A nanobody against a DUF779 domain-containing protein from Actinomycetes

Target sequence, possibly one domain of the protein: MDPRPLTPRERAVLDALLDSTDGTLRSQAAGVRVVGTCGCGCPSIDFEPGYGLGMTVRADAVVRGTPAGLFLYSVKDQRRGEVLGGIEWDSVEDTDPPEFPSPDLLDIPPRR

Starting nanobody, numbered sequentially along the chain: EVQLVESGGGLVQAGGSLRLSCVASGITLGNGLMAWYRQPPGNERDWVATILRDVTGYADSVKGRFTVSRDNAKNTLYLQMNSLEPEDTATYYCWDNQNRIWGQGTLVTVSS

A model of the two together, with the target as the first chain:
Amino acid sequence: MDPRPLTPRERAVLDALLDSTDGTLRSQAAGVRVVGTCGCGCPSIDFEPGYGLGMTVRADAVVRGTPAGLFLYSVKDQRRGEVLGGIEWDSVEDTDPPEFPSPDLLDIPPRR
Amino acid sequence: EVQLVESGGGLVQAGGSLRLSCVASGITLGNGLMAWYRQPPGNERDWVATILRDVTGYADSVKGRFTVSRDNAKNTLYLQMNSLEPEDTATYYCWDNQNRIWGQGTLVTVSS
């Protein structure tokens, strides 16, 4: 897939998730592009190529009033260290939305 | 064999409390998305609560009264149900999204 900019919704969700983190990956947010999506029709987006790198969850959210959740993850790059990896959609239902919900509908735990 | 086993159901008066347990055997529960659902007699199964790592979400009808939690050391998902109402009468099922399996259910009957 050719890289594309994040949509306004994708950008808003990324920013909301990063606000719940310790901030160490925040400086990367401006430079990320969508380089992959899931083939399943869910709104998951990848910022890095899918080559076997370890995934570390950085923030979680549940979608208010639904069984669905999503999470921000990082991946380890041998040269760049920890980099933003993507946002994964996680749902128990077969009807995935075409885009992420508004951050107003996400319950994201406060930064500790 | 791989299975989820719910327990803790029973007969309780309105205003009472119950704690449901969902113990996994043959698999190790991870930090992925798990959920509680319920099926009232003669009705379809309804979502109750979701947990993703440490983030929780609830259906409006139970919010403030029910609490979902997970103890990975005991391989167990819990549902604490307080201020029970007759409308909470149902068979309660746990769902493990990572392994795509349901438990067998435990019956909760709330009498007025």

All structures and outcomes here are computed predictions, not measurements.

1. Do L52N and G57S together give a predicted gain, a loss or a wash? A large loss. In the binder's CDR2, L52 rests against the target's D60 and G69, while G57 only grazes its V62. The variant cannot be placed reliably on the target. Trading leucine for a polar amide may spoil the fit, but the serine could also be responsible.

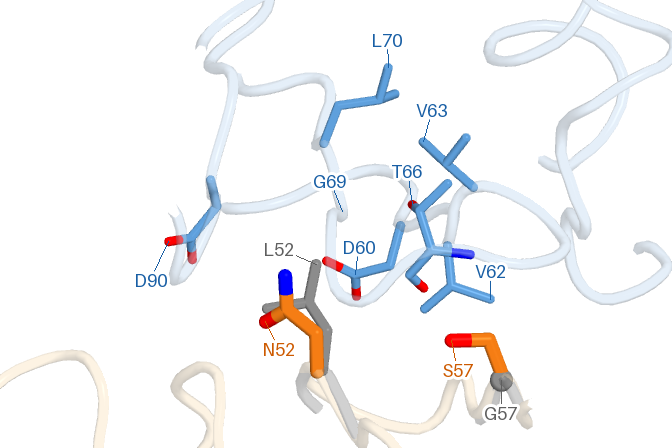
L52N and G57S overlaid on the earlier pose near target D60, V62 and G69, with old side chains gray, new ones orange and target residues blue. The close-ups each come from a single predicted structure, whose polar contacts are dashed; the discussion ignores those that don't recur across predictions.

2. Is predicted binding impaired by L33Q with V55I? Yes, severely. L33 in CDR1 lies against target D90, and V55 in CDR2 meets target D60, V62 and P109. One substitution adds polarity and the other bulk, but with no dependable model of the complex, their effects cannot be separated.

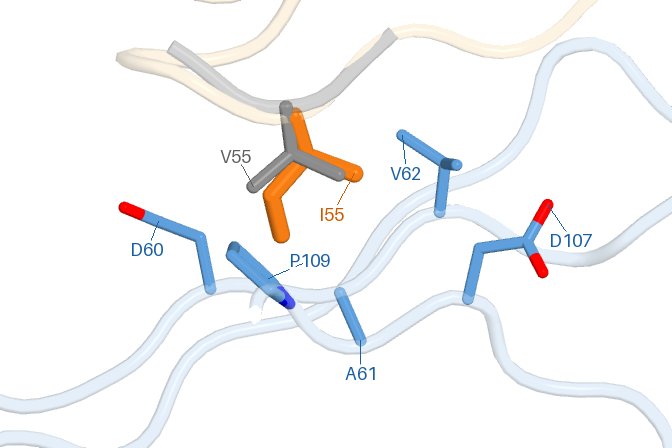
V55I overlaid on the earlier pose near target D60, V62 and P109.

3. Is predicted binding lost with R53D? Yes, it declines sharply. R53 in CDR2 touches target V57 and forms a salt bridge with target D60, whereas the variant finds no convincing placement. Aspartate offers less nonpolar surface and brings a negative charge toward D60, both plausible costs.

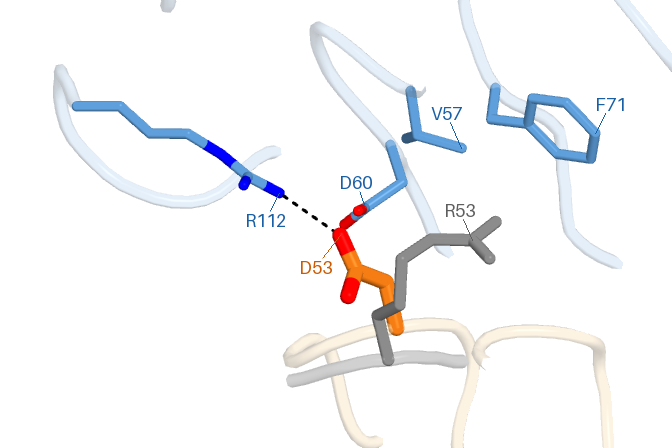
R53D with target V57, D60 and F71.

4. Does L33V with T50S represent a predicted improvement? No, a major regression. Besides L33's contact with target D90, this round alters T50 in CDR2, which leans on target P67 and hydrogen-bonds to its backbone. The binding geometry becomes uncertain. Both side chains shrink, so lost packing at either site could be the cause.

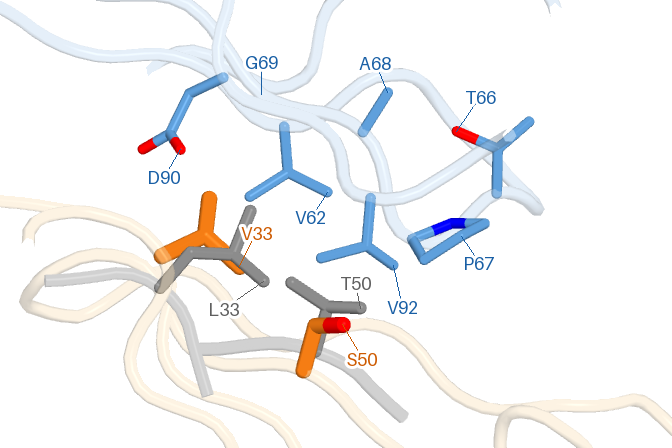
L33V and T50S with target P67, D90 and V92.

5. Is the T56V variant expected to hold the target more tightly? Seemingly yes, and by a wide margin. This CDR2 residue only brushes target V62 before and after, so the contacts do not explain the gain. Replacing a hydroxyl with a methyl might influence the loop's shape. T56V is carried forward into the best design so far.

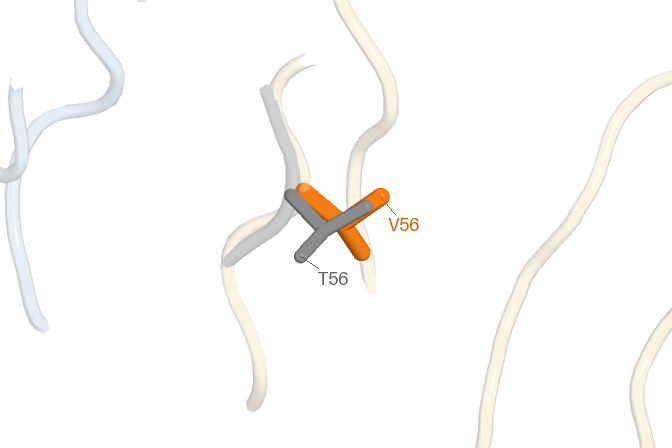
T56V, with no target residue close enough to be drawn.

6. How do G57W and R100I alter the predicted interaction? It is greatly diminished. The binder's G57, at the edge of target V62, gains a large ring, while R100 in CDR3 gives up the charge behind its salt bridge with target D94. No trustworthy complex emerges, and either crowding or the missing charge could account for that.

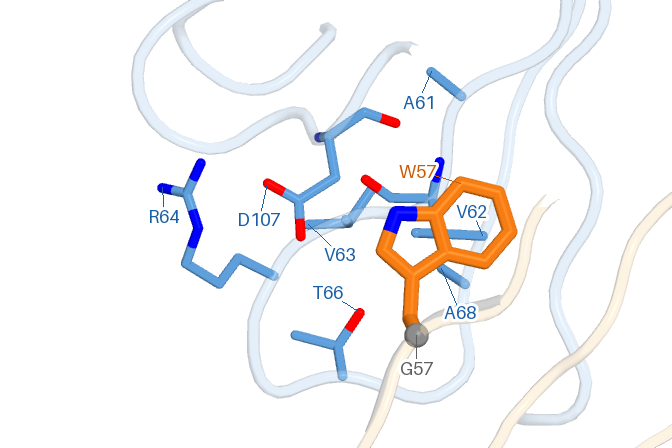
G57W overlaid on the earlier pose near target V62, V63 and T66.

7. Is D54R with V55A a predicted gain, loss or wash? A gain. D54 in CDR2 has no lasting contact, but R54 reaches target P109 and R112 and hydrogen-bonds to the backbone of P110, despite R112's like charge. A55 trades target V62 for A61, staying against D60 and P109. Binder residues 53, 54 and 55 now make backbone hydrogen bonds to D60, while R53 loses its salt bridge and its packing against D60 and F71. The loop appears to settle into a better arrangement, though neither substitution can take sole credit. Both are kept.

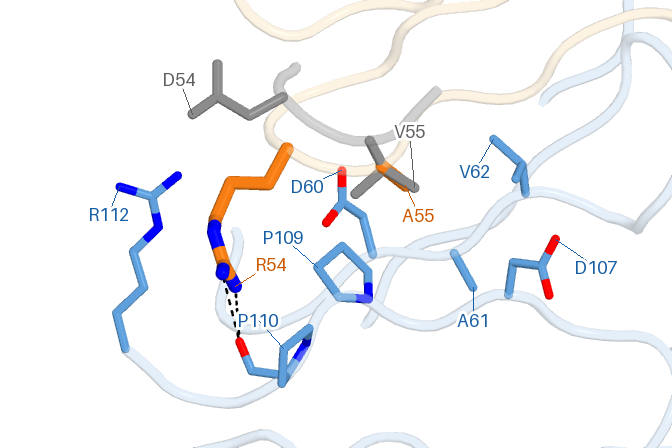
D54R and V55A with target D60, A61, P109, P110 and R112.

8. Do L52H and R53D impair predicted binding? Yes, they do. H52 retains leucine's contacts with target D60, G69 and L70, adds F71 and hydrogen-bonds to D90. D53 keeps the backbone hydrogen bond to D60 but puts its own negative charge close by. Given round 3, repulsion is a reasonable suspect, although histidine may contribute. Extra contacts do not guarantee a better design.

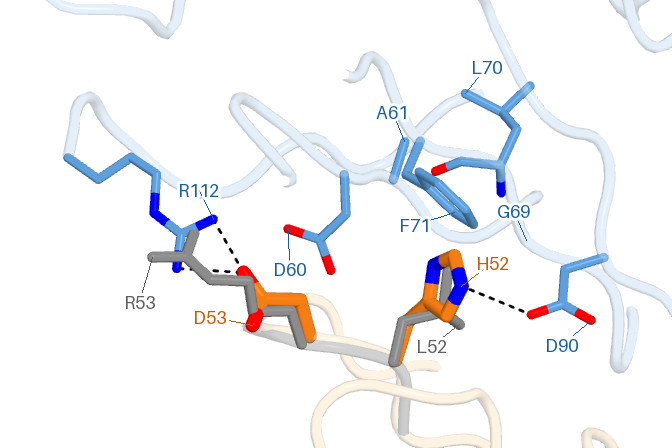
L52H and R53D with target D60, F71 and D90.

9. Is binding lost in the model with R53F? No, it is gained. F53 preserves the contact with target V57 and the backbone hydrogen bond to D60, and also lies against D60. Nearby, the binder's L52 picks up target F71 and D90, and A55 picks up V62. With the salt bridge already gone, a neutral ring seems to suit this surface better than either charge. R53F joins the best design so far.

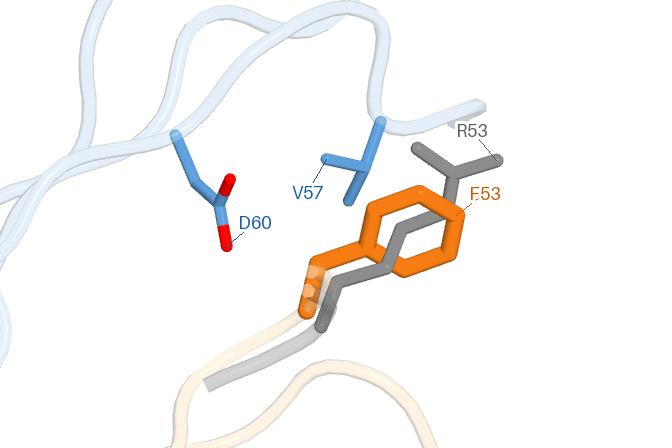
R53F with target V57 and D60.

10. Does T50W improve predicted binding? No, it is neither better nor worse. Where T50 touches only target P67, tryptophan spreads across V62, G65, T66 and P67 and hydrogen-bonds to the backbone of T66. However, the binder's Y37 and W95 lose touch with target V92. The changes may cancel, and T50 stays.

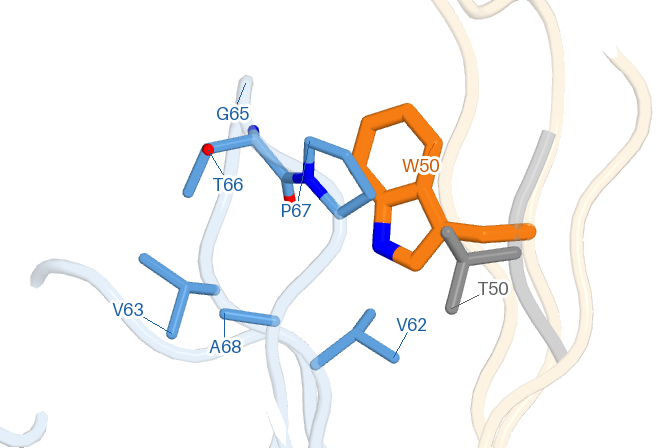
T50W with target V62, G65, T66 and P67.

11. Should L33M with N97P grip the target more tightly? Seemingly not; the predicted grip loosens. M33 touches target D90, S91 and V92, but lacks leucine's contact with A68 and its backbone hydrogen bond to D90. In CDR3, N97 hydrogen-bonds to target D90 and the backbone of S91, while proline, having no donor, keeps only the contact with V92. The missing bonds probably matter, though the blame cannot be divided.

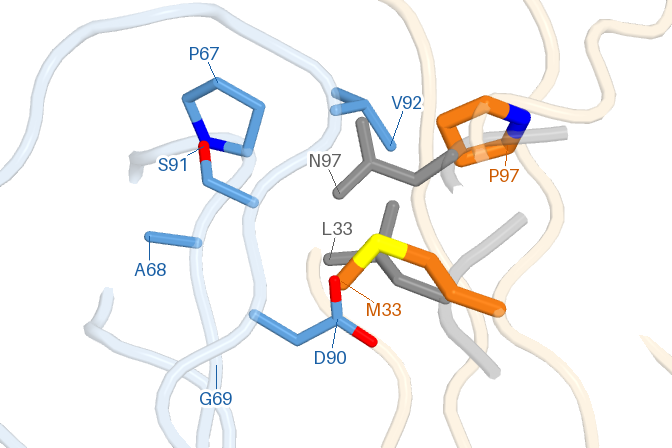
L33M and N97P with target D90, S91 and V92.

12. What do L52W and G57Y do to the modelled interaction? They weaken it drastically. The binder's L52 by now nestles among target D60, G69, L70, F71 and D90, and G57 still skims V62. With large rings at both positions, the model settles on no clear arrangement. Either site may lack the room.

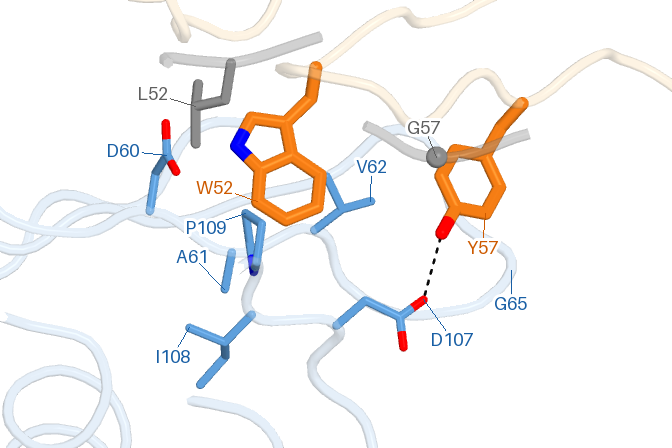
L52W and G57Y with target D60, V62 and P109.

13. Gain, loss or wash: what is predicted for F53Y with N97R? A heavy loss. Y53 keeps target V57 and the backbone bond to D60, but no longer lies against D60. R97 forms a salt bridge with target D90 and still bonds to S91, yet leaves V92. The binder's L33 shifts toward V92, losing A68 and its backbone bond to D90, and L52 loses F71. The new salt bridge apparently cannot offset this disruption, whichever substitution causes it.

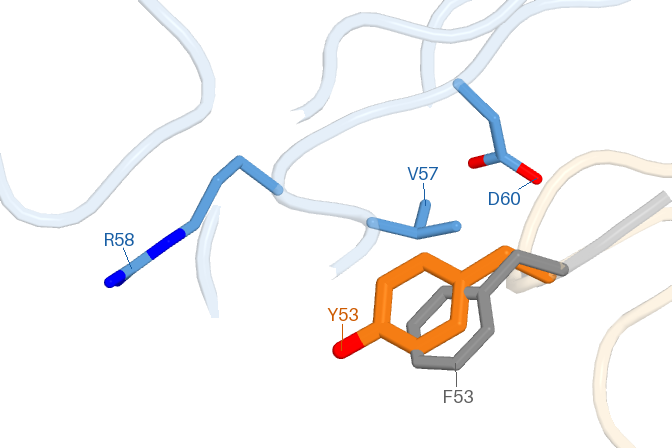
F53Y with target V57, R58 and D60.

14. Is computed binding impaired by N97H alone? Yes, it is. Histidine retains asparagine's hydrogen bonds to target D90 and S91 and its contact with V92, and adds packing against S91. The losses lie elsewhere: the binder's L33 gives up target A68 and its backbone bond to D90, and A55 gives up V62. As with arginine, a larger residue here seems to unsettle L33.

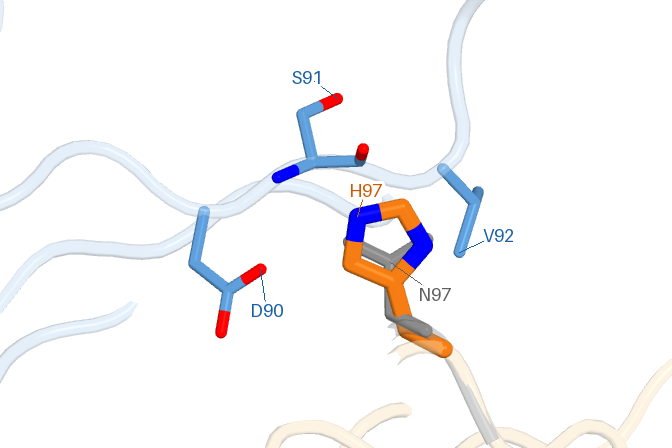
N97H with target D90, S91 and V92.

15. Does predicted binding fall away with A55S and G57K? Yes, steeply. The binder's A55 sits among target D60, A61, V62 and P109. Serine brings a hydroxyl into that partly nonpolar spot, and lysine puts a long, charged chain where glycine was. The variant has no credible docked position, and the cause could be either change.

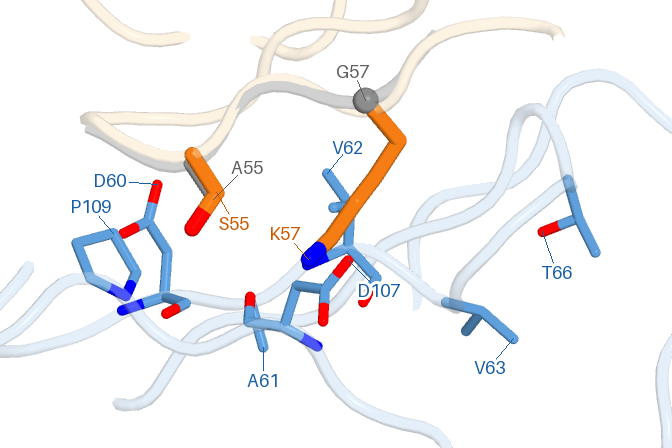
A55S and G57K overlaid on the earlier pose near target D60, V62 and P109.

16. Are L52D and R100L an improvement in the predictions? No, a serious regression. Aspartate would put a negative charge into leucine's place between target D60 and D90, while L100 cannot form arginine's salt bridge with target D94. Both look electrostatically unfavorable, but the complex is too uncertain to tell which matters more.

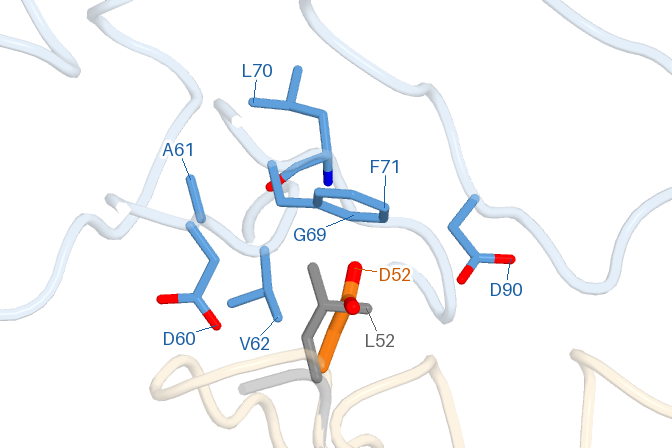
L52D overlaid on the earlier pose near target D60, F71 and D90.

17. Is a tighter hold expected from T50V with W95Y? Seemingly yes. V50 keeps target P67 and adds V62, nonpolar neighbors that suit a methyl in place of a hydroxyl. In CDR3, Y95 meets target V92 just as tryptophan does. The binder's L33 exchanges target A68 for S91, and A55 loses V62. Valine offers the more visible explanation, but neither substitution is tested alone. Both are carried forward.

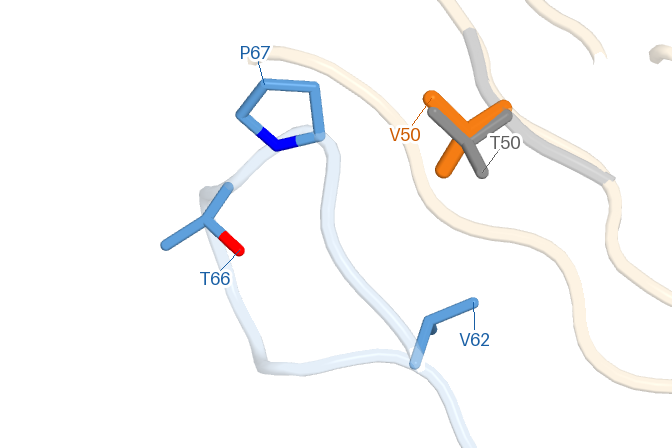
T50V with target V62, T66 and P67.

18. How does Y95M change the predicted interaction? It leaves it essentially unaltered. Methionine covers target V92 as tyrosine does, suggesting that this position needs nonpolar bulk more than an aromatic ring. The best design so far retains Y95.

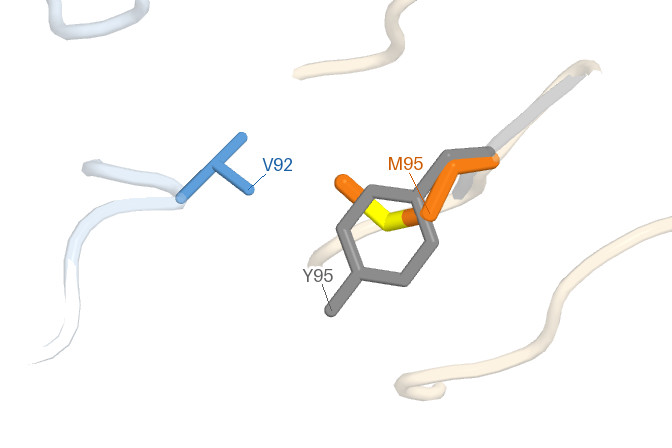
Y95M with target V92.

19. Does A55F come out as a predicted gain, loss or wash? A large loss. The binder's A55 fits against target D60, A61 and P109, with a backbone hydrogen bond to D60, whereas the phenylalanine variant cannot be positioned with any certainty. The ring probably overfills this space and pushes the loop away from D60.

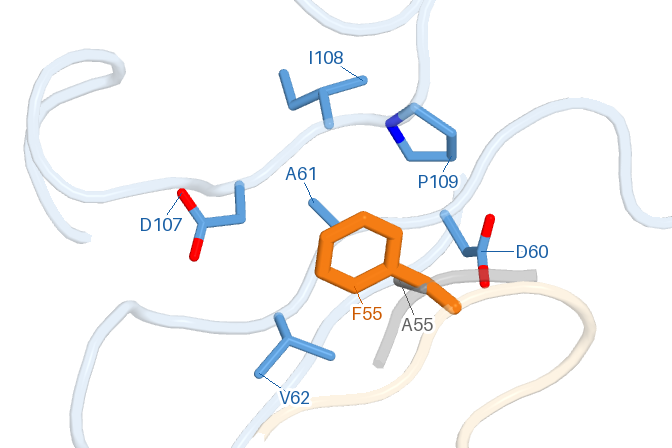
A55F with target D60, A61 and P109.

The best design overall comes from round 17 and carries T50V, R53F, D54R, V55A, T56V and W95Y. It has a confidently modelled interface and is predicted to bind far better than the starting nanobody.

Final sequence: EVQLVESGGGLVQAGGSLRLSCVASGITLGNGLMAWYRQPPGNERDWVAVILFRAVGYADSVKGRFTVSRDNAKNTLYLQMNSLEPEDTATYYCYDNQNRIWGQGTLVTVSS

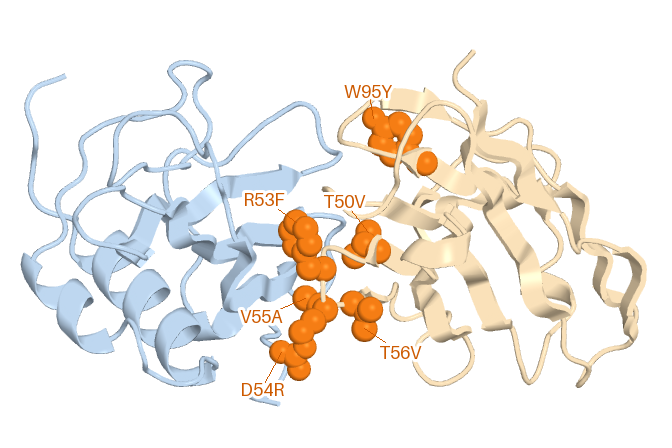
The final complex, with the target pale blue, the binder pale orange and side chains that differ from the start as orange spheres.

The predictions favor a binder whose CDR2 backbone, at positions 53 to 55, hydrogen-bonds to target D60. Around it they favor leucine at 52 against target G69, L70 and F71, phenylalanine at 53 against V57, and arginine at 54 reaching P109 and P110, paired with a small alanine at 55. Valine is favored at 56, for reasons the contacts leave open. The binder's V50 and framework W47 cover the target's P67 region.

At target D90 to V92, the predictions favor the binder's L33 and a compact, hydrogen-bonding N97, with framework Y37 and a sizeable, largely nonpolar residue at 95 against V92.

They argue against negative charge at binder position 53, bulk at 55 and larger residues at 97. Keeping L33, L52, G57 and R100 also looks prudent, since every variant replacing them fares worse, although each of those variants carries another substitution too.